Target phosphatase from Mucorales: MPTEDTKLPLESDLYQTLECGADGKPGGILITSFGQQVWPHIWLGGYKALESHSFLKKNNITHILTLGHFKHTYEPDQFVHKIIRITDNPEANIIQYFPETVEFISHAVDKNENILVHCLAGVSRSPTVVTAYLMATQKLRYKEALAKIRQSRPFVNPNPGFIRQLKLFQDMDYTFDPQHSAYLEYKKQHPIDAGHVGHSEYE

Starting antibody Fv: VH: EVKLVESGGGLVKLGGSLKLSCAASGFTSSDSEDSWVRQTPEKRLELVAAIIDIEPVSYYPDTVKGLFTISRDNAKNTLYLQMSRLKSEDTALYYCTRSDLGELIPRLILYWGQGTSVTVSS VL: DIVLTQSTSSLSASLGDRVTITCRASQDINKFLSWYQQRPDGTVKLLIYYASSLQSGVPSRFSGSGSGTDYSLTITNLEQEDIATYFCQQGLLGNLITFGGGTKLEIK

A model of the two together, with the target as the first chain:
Amino acid sequence: MPTEDTKLPLESDLYQTLECGADGKPGGILITSFGQQVWPHIWLGGYKALESHSFLKKNNITHILTLGHFKHTYEPDQFVHKIIRITDNPEANIIQYFPETVEFISHAVDKNENILVHCLAGVSRSPTVVTAYLMATQKLRYKEALAKIRQSRPFVNPNPGFIRQLKLFQDMDYTFDPQHSAYLEYKKQHPIDAGHVGHSEYE
Amino acid sequence: EVKLVESGGGLVKLGGSLKLSCAASGFTSSDSEDSWVRQTPEKRLELVAAIIDIEPVSYYPDTVKGLFTISRDNAKNTLYLQMSRLKSEDTALYYCTRSDLGELIPRLILYWGQGTSVTVSS
Amino acid sequence: DIVLTQSTSSLSASLGDRVTITCRASQDINKFLSWYQQRPDGTVKLLIYYASSLQSGVPSRFSGSGSGTDYSLTITNLEQEDIATYFCQQGLLGNLITFGGGTKLEIK
């Protein structure tokens, strides 16, 4: 009888490896943790990283930035926790949050404190926000910033709308002004704010 | 042993309604993306509804938006599909499916039920 | 929507053969592609995920490859139990999941 464990060979609080190597074996890029450090003081992960007390403790996480609205699954007040309620949808307006997410990440990093930036899968929403942070603080083009993140978490892939908004952020010189002509022109060409689901708060 | 068991299919008149159920058992976590995937008589597979319970959002293709509703009862570990104003093109085998909300591979269907048949007749 | 095209709808082969089933995406899906086996009794199981990673419990004679828009599933040393229909599926975030049309494999 096959075992109940049908996943690749990571331990019980770990997750599947992503890619076969050149030799065709599973786990060519081995992910051994629920999240990866992608920049000094910045960890990127999904919902599983948030839920893993051992991961958070091991990496001395004190700040959490959540992209999404998830059911509460851990002790309140253990962390400085900011929540941005946004879906992983190309029409979701994420650029409007970049000033506050850059500020929140900077607050942790500037104090040499560790922050987890996460969403559901750690593939789209949270990588977008970390990319915007790197762009603003390092004056990088969006592709350069994504490439740095991918050195540690290679499967990150912001949705096409978020990519367009990262380009827009770059074109707006790493700021967000809702009256900026580039932003207004973007809104003419692309649905944004459809569904109107975004909201930020501390928890 | 993990298991998904669909029920509630059958013959239904054009314009009628039907509610499908999917009982989940053997899972150690309820953190999943659950969905209904149908196979048409032409053997094509189509997503008709998905729900991510922990971030409660639901997704539908335009063909069934406003007609089908997915929901989940966590106390019963049961997924539902409410179908309304059924058309002949809704005739299909309906699978209950479950993805791992893992960090690595979004939208990966790890588990499929056996399917429940829906026939819409005039 | 992202359209997946399996250009071969039916394929016949002999026991022991090597067969390759293809799947083309209407846009770059960044290896977020999986392969499923649907047996004649209707049961469906995952074979390959992330284009080339073998699911636990699946025989090593199954393999996947591809990137961008072009993907394939290869079965070597074909066995009787491999009679099935094979579907590709994309899971690129920001899109609804979609499936290929299926390739039915028969043994001569």
């Amino acid at each position: 009888m096959p075992t109940e464990d049908t996943k690749l060979p990571l331990e019980s609080d770990l997750y599947q490896t992503l890619e076969c190597g050149a030799d065709g074996k599973p786990g060519g890029i081995l992910i051994t943790s629920f999240g990866q450090q992608v920049w000094p003081h910045i960890w990127l992960g999904g919902y599983k990283a948030l839920e893993s007390h051992s991961f958070l403790k091991k990496n001395n996480i004190t700040h959490i930035l959540t992209l999404g609205h998830f059911k509460h699954t851990y002790e309140p007040d253990q962390f400085v926790h900011k929540i941005i309620r946004i879906t992983d949808n190309p029409e979701a307006n994420i650029i409007q949050y970049f000033p506050e997410t850059v500020e929140f990440i900077s607050h942790a990093v500037d104090k040499n404190e560790n922050i987890l930036v996460h969403c559901l899968a750690g593939v789209s929403r949270s990588p977008t926000v970390v990319t915007a942070y790197l762009m603003a603080t390092q004056k990088l083009r969006y592709k350069e910033a994504l490439a740095k993140i991918r050195q540690s978490r290679p499967f990150v892939n912001p949705n096409p709308g978020f990519i367009r908004q990262l380009k827009l952020f770059q074109d707006m010189d790493y700021t967000f002004d809702p009256q900026h002509s580039a932003y207004l022109e973007y809104k003419k060409q692309h649905p944004i704010d459809a569904g109107h689901v975004g909201h930020s708060e501390y928890e | 042993e993990v298991k998904l068991v669909e029920s509630g299919g059958g013959l239904v008149k054009l314009g009628g309604s039907l509610k499908l159920s999917c009982a989940a058992s053997g899972f150690t976590s309820s953190d999943s993306e659950d969905s209904w995937v149908r196979q048409t008589p032409e053997k094509r597979l189509e997503l008709v509804a998905a729900i991510i319970d922990i971030e409660p959002v639901s997704y539908y293709p335009d063909t069934v938006k406003g007609l089908f509703t997915i929901s989940r009862d966590n106390a019963k570990n049961t997924l539902y599909l409410q179908m309304s104003r059924l058309k002949s093109e809704d005739t299909a085998l309906y699978y209950c499916t479950r993805s791992d909300l893992g960090e690595l591979i979004p939208r990966l269907i790890l588990y499929w039920g056996q399917g429940t048949s829906v026939t819409v007749s005039s | 929507d992202i359209v997946l095209t399996q250009s071969t709808s039916s394929l016949s082969a002999s026991l022991g053969d090597r067969v390759t089933i293809t799947c083309r995406a209407s846009q770059d899906i960044n290896k977020f592609l999986s392969w499923y086996q649907q047996r004649p009794d209707g049961t469906v199981k995952l074979l390959i995920y992330y284009a080339s990673s073998l699911q636990s419990g699946v025989p090593s004679r199954f393999s996947g490859s591809g990137s961008g828009t072009d993907y394939s599933l290869t079965i070597t040393n074909l066995e009787q139990e491999d009679i099935a229909t094979y579907f590709c599926q994309q899971g690129l975030l920001g899109n609804l999941i979609t499936f290929g049309g299926g390739t039915k494999l028969e043994i001569k």

The starting design sat on a mostly loop-formed site. Target L120, A121 and V123 offered a hydrophobic patch to CDR-H2, CDR-H3 and the light chain, while target K71 and R125 formed salt bridges with heavy D53 and E55. Numbering is sequential along each chain, and residues not labelled heavy or light belong to the target. All structures and effects on binding were computed, not measured. Each mutant was compared with the baseline, the best design up to that point.

Grafting heavy I105->P/light L93->Y onto the starting design improved its predicted grip. In CDR-L3, the leucine had touched V123, whereas the larger tyrosine covered both A121 and V123, plausibly burying more of the patch. Heavy position 105 in CDR-H3 had no stable contact before or after, and heavy L104 lost I31. Proline may have stiffened the loop, but the two contributions could not be separated. This mutant became the baseline.

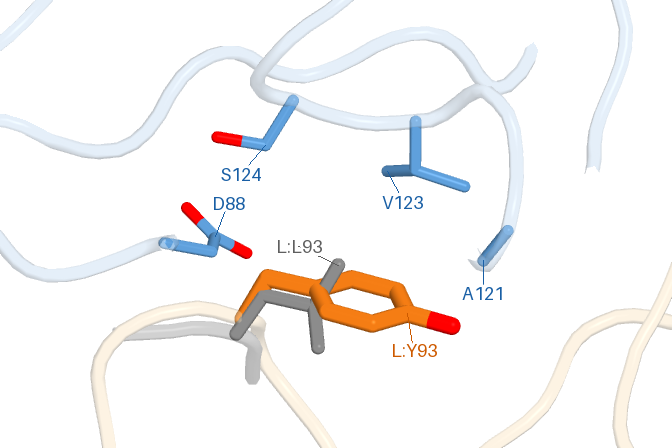
Light L93->Y beside target A121 and V123, with the old side chain gray, the new one orange and target residues blue. Only one of the repeated predictions is pictured each time, with dashes for its possible hydrogen bonds; only those that persist from model to model count as bonds in the text.

With heavy I54->K/heavy E103->D, predicted binding went down. The pose shifted, and the CDR-H2 lysine kept the isoleucine's Y47 contact and backbone hydrogen bond to K71 but lost L120. A positive charge may have suited this largely hydrophobic spot poorly. In CDR-H3, the glutamate had grazed I31, and the aspartate only grazed I31 and F34. The baseline was retained.

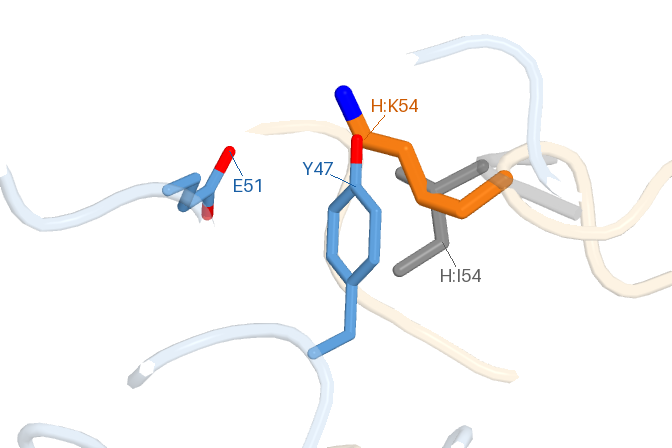
Heavy I54->K near target Y47 and E51, with the old binder laid onto the new pose.

The modelled grip of heavy S58->L/light Y49->E was about the same as before. The CDR-H2 position traded a faint contact with E201 for one with H199, and the light framework position lost a marginal contact with L18. The pose moved and heavy P106 left A121. Neither mutated site had contributed much contact, and the pair was not kept.

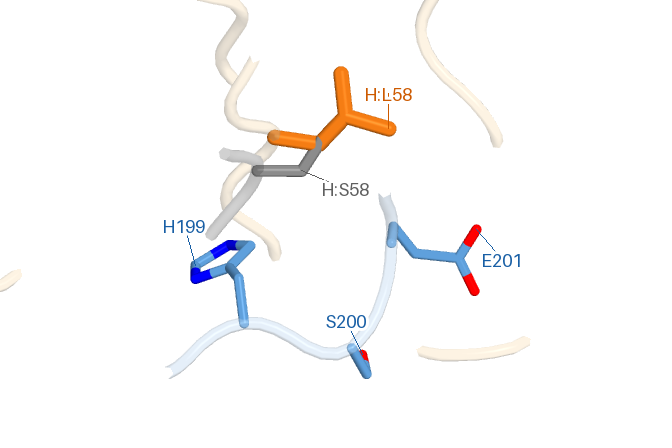
Heavy S58->L near target H199, S200 and E201.

Heavy D53->N/heavy E55->M was a large predicted impairment and was discarded. The mutations removed the carboxylates that had paired with K71 and R125, the glutamate having also rested against F70. No reliable pose emerged, so new contacts could not be read, but losing both salt bridges was a likely cause.

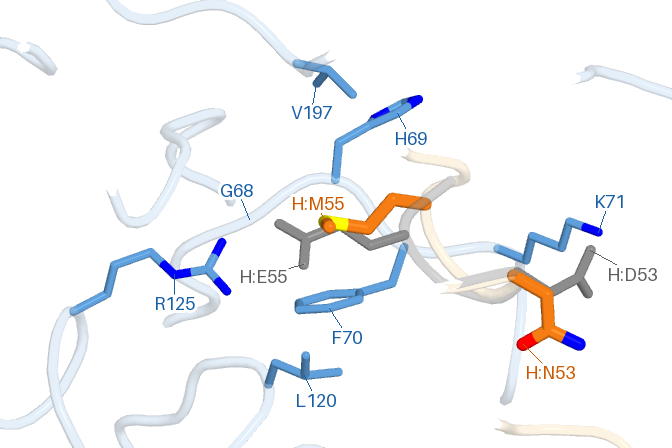
Heavy D53->N/heavy E55->M near target F70, K71 and R125, with the mutant laid onto the earlier design's pose.

Heavy D53->E/heavy E103->I was computed to be neutral for binding. The longer acid preserved the K71 salt bridge and added packing against that lysine. The isoleucine replaced a slight I31 contact with packing on F34 and K48. The pose shifted and heavy P106 lost A121, perhaps offsetting these additions. The baseline stood.

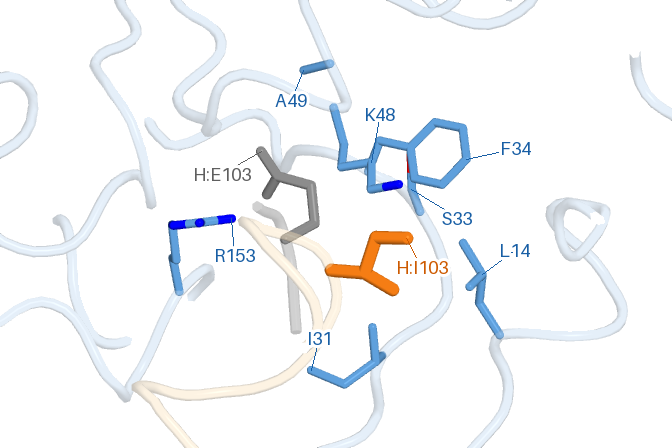
Heavy E103->I near target I31, F34 and K48.

Introducing heavy P56->Q/heavy V57->S left the predicted grip essentially unchanged. The CDR-H2 proline had lain against Y202, while glutamine merely brushed H69, K71 and H199. Its neighbor swapped a weak V197 contact for a weak G198 contact. In the shifted pose heavy Y59 took up Y202, possibly compensating. Neither mutation was carried forward.

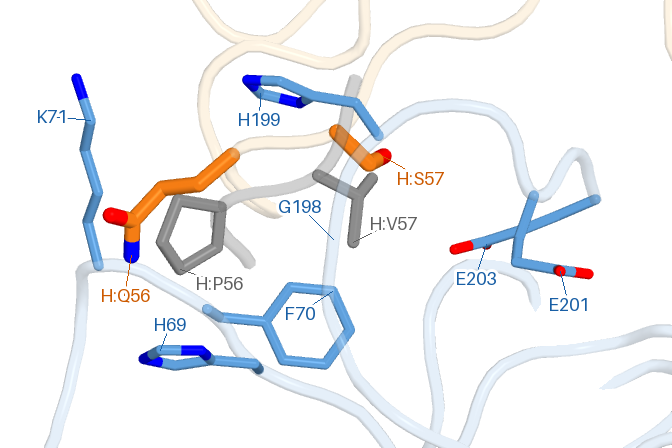
Heavy P56->Q/heavy V57->S near target H69, K71, G198 and H199.

Predicted binding fell sharply with heavy V57->D/light Y50->Q. The CDR-L2 tyrosine had packed against I29 and F155, and glutamine held no lasting contact. As the pose moved, the aspartate reached Y202, where valine had only skimmed V197, and heavy E55 gained a hydrogen bond to the H69 backbone. Loss of the aromatic packing was a plausible cause, although the added charge could also have contributed. The pair was dropped.

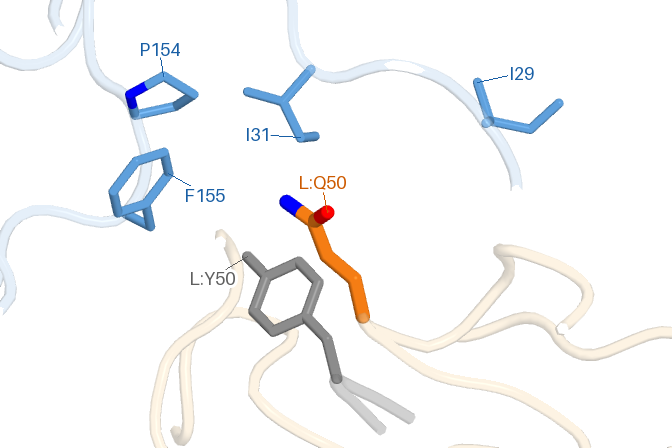
Light Y50->Q near target I29 and F155.

The heavy G102->R/light L54->F mutant gripped no more or less tightly in the model. In a shifted pose, the CDR-H3 arginine packed on K48, which glycine had scarcely reached, and the CDR-L2 phenylalanine met C20 and G27, where leucine had no stable partner. Placing two positive charges together may have cancelled any benefit. The baseline was unchanged.

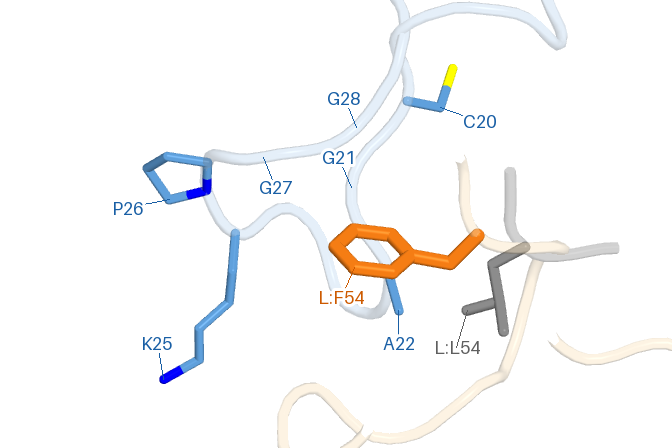
Light L54->F near target C20 and G27.

Heavy S58->D/heavy G102->W was a probable wash in the predictions and was set aside. The aspartate lost the serine's faint E201 contact, tryptophan lay against K48, and heavy L104 regained I31 as the pose shifted. The contacts did not explain why this extra packing brought no benefit.

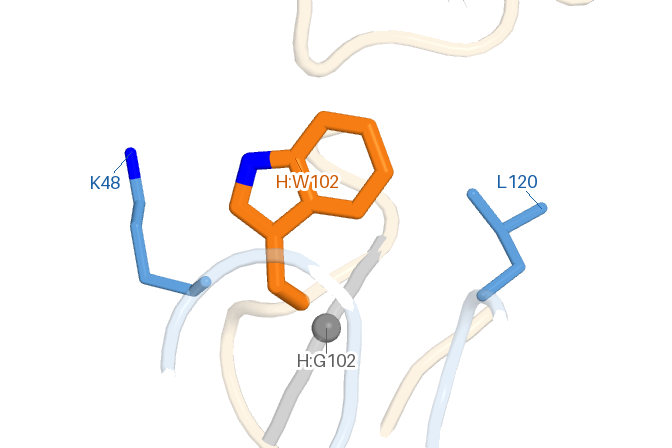
Heavy G102->W near target K48 and L120.

Light S53->N/light N95->Y was a predicted gain for binding. In CDR-L2, asparagine kept the serine's hydrogen bond to the I29 backbone and added packing on G28. In CDR-L3, tyrosine reached P160, where asparagine had made no steady contact; aromatic rings often stack well on proline. The pose also moved, and either mutation could have been responsible. Both entered the baseline.

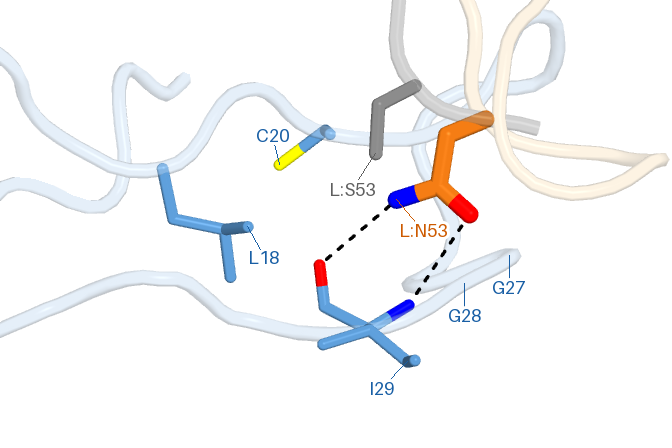
Light S53->N near target G28 and I29.

Adding heavy V57->S/light L92->V made little difference to the predicted grip. The heavy position had no stable contact either way, and the CDR-L3 valine grazed N157 as leucine had. Elsewhere, heavy E55 engaged H69 and light N30 packed on N157, while heavy D53 lost a backbone hydrogen bond to K71. These small changes apparently balanced, and the mutations were not kept.

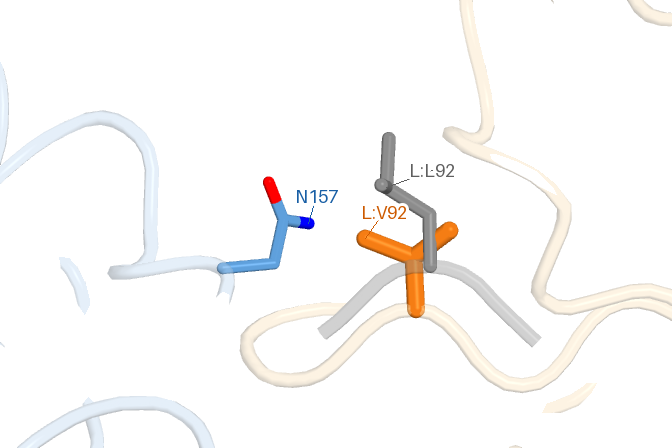
Light L92->V near target N157.

With heavy I54->M/heavy Y59->M, predicted binding went up. Heavy M54 retained Y47 and the K71 backbone bond. Like the earlier lysine it lost L120, suggesting that this contact was dispensable, but it brought no charge. Heavy M59 packed on H199 and S200, where tyrosine had only brushed Y202. In the new pose, heavy E55 packed against and hydrogen-bonded to Y202, and heavy P56 formed a backbone bond with E203. Closer engagement of the target's C-terminal tail may have explained the gain, though neither methionine was tested alone. This mutant became the baseline.

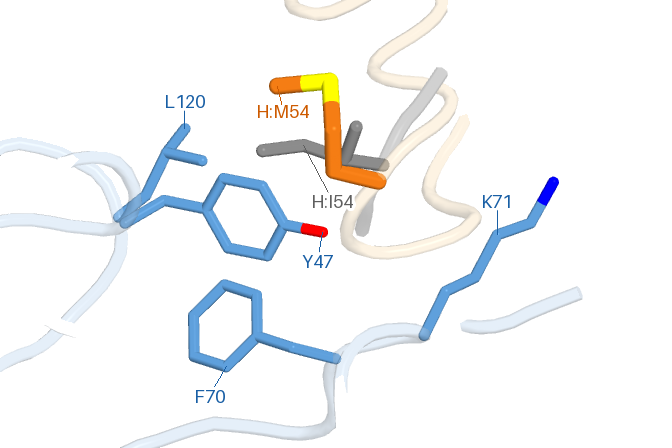
Heavy I54->M near target Y47, K71 and L120.

The modelled grip of heavy L101->F/light L96->K was looser than before. The CDR-H3 leucine had bridged Y47 and L120, whereas phenylalanine kept only L120. The CDR-L3 position moved from H199 to Y202. Heavy M54 picked up L120, but heavy E55 lost Y202 and heavy D53 lost its backbone bond to K71. The rigid ring or the charged lysine may have disturbed this network. The baseline was retained.

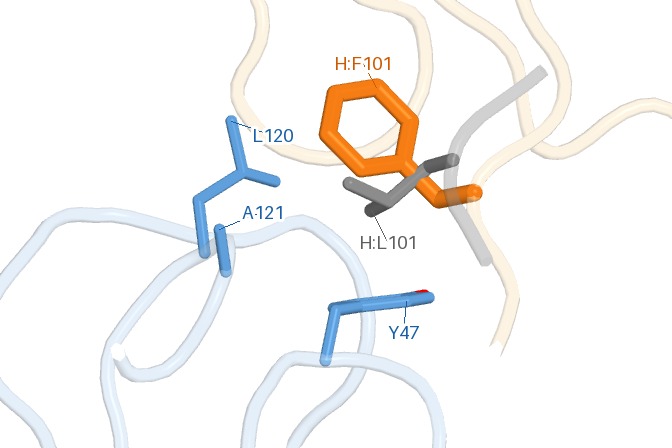
Heavy L101->F near target Y47 and L120.

Heavy E55->L/light G94->M was a severe predicted impairment and was discarded. Leucine could supply neither the R125 salt bridge nor the Y202 hydrogen bond. Methionine added bulk in CDR-L3, where glycine had lain just within reach of D88, P90 and N159. No dependable pose was obtained, leaving both explanations open.

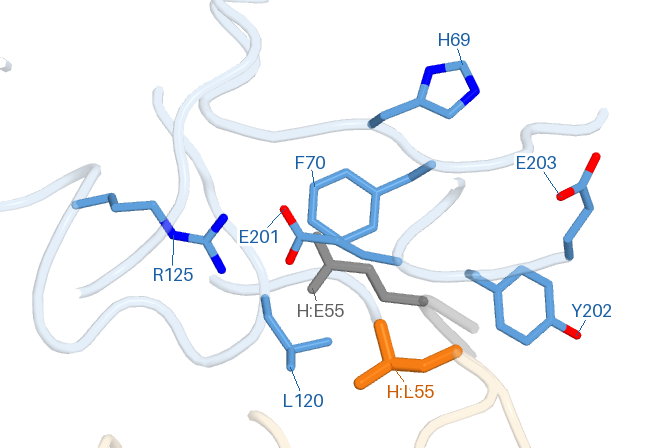
Heavy E55->L near target F70, R125 and Y202.

Heavy E55->N/light Y93->K was a large computed loss for binding and was also dropped. Asparagine was polar but shorter and uncharged, and lysine replaced the ring that had covered A121 and V123. Again no reliable pose was found. Every mutant lacking heavy E55 had fared this way, which pointed to its R125 salt bridge, although each carried a second mutation.

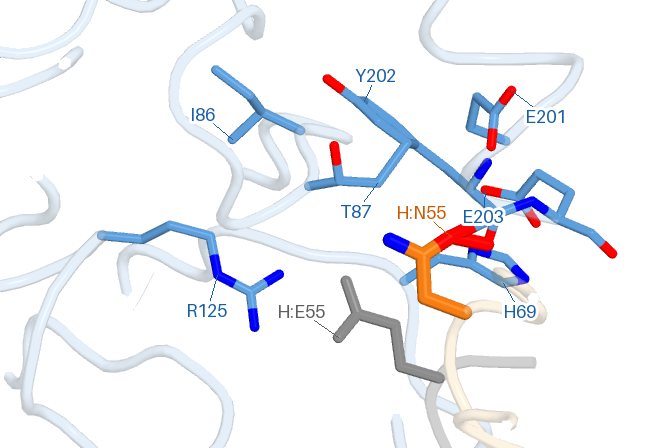
Heavy E55->N near target R125 and Y202.

The best design combined heavy I54->M/Y59->M/I105->P with light S53->N/L93->Y/N95->Y. It was predicted to bind far better than the start, with a confidently modelled interface.

Final design: VH: EVKLVESGGGLVKLGGSLKLSCAASGFTSSDSEDSWVRQTPEKRLELVAAIIDMEPVSMYPDTVKGLFTISRDNAKNTLYLQMSRLKSEDTALYYCTRSDLGELPPRLILYWGQGTSVTVSS VL: DIVLTQSTSSLSASLGDRVTITCRASQDINKFLSWYQQRPDGTVKLLIYYASNLQSGVPSRFSGSGSGTDYSLTITNLEQEDIATYFCQQGLYGYLITFGGGTKLEIK

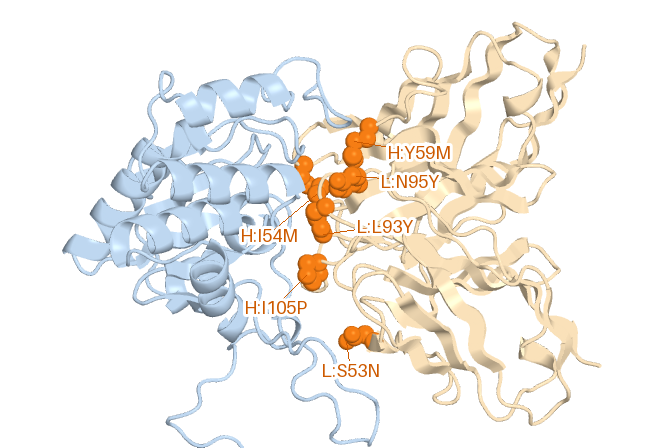
The final complex, with the target pale blue, the binder pale orange and side chains that differ from the start as orange spheres.

Overall, the predictions favored two acidic anchors in CDR-H2: glutamate at heavy 55 for R125, and aspartate or glutamate at heavy 53 for K71. Around them, they favored uncharged aliphatic side chains, with methionine at heavy 54 against Y47, leucine at heavy 101 across Y47 and L120, and methionine at heavy 59 and leucine at light 96 on the tail near H199. In the light chain, the favored designs placed tyrosines at 50 for I29 and F155, at 93 for A121 and V123, and at 95 for P160, alongside F32 on V123 and N157 and a small polar residue at 53 for the I29 backbone. Extra bulk at heavy 102 brought no predicted benefit. Although all the evidence came from paired mutations, the predictions argued against neutralizing heavy E55, removing the ring of light Y50, or putting lysine at the hydrophobic contacts of heavy 54, light 93 and light 96.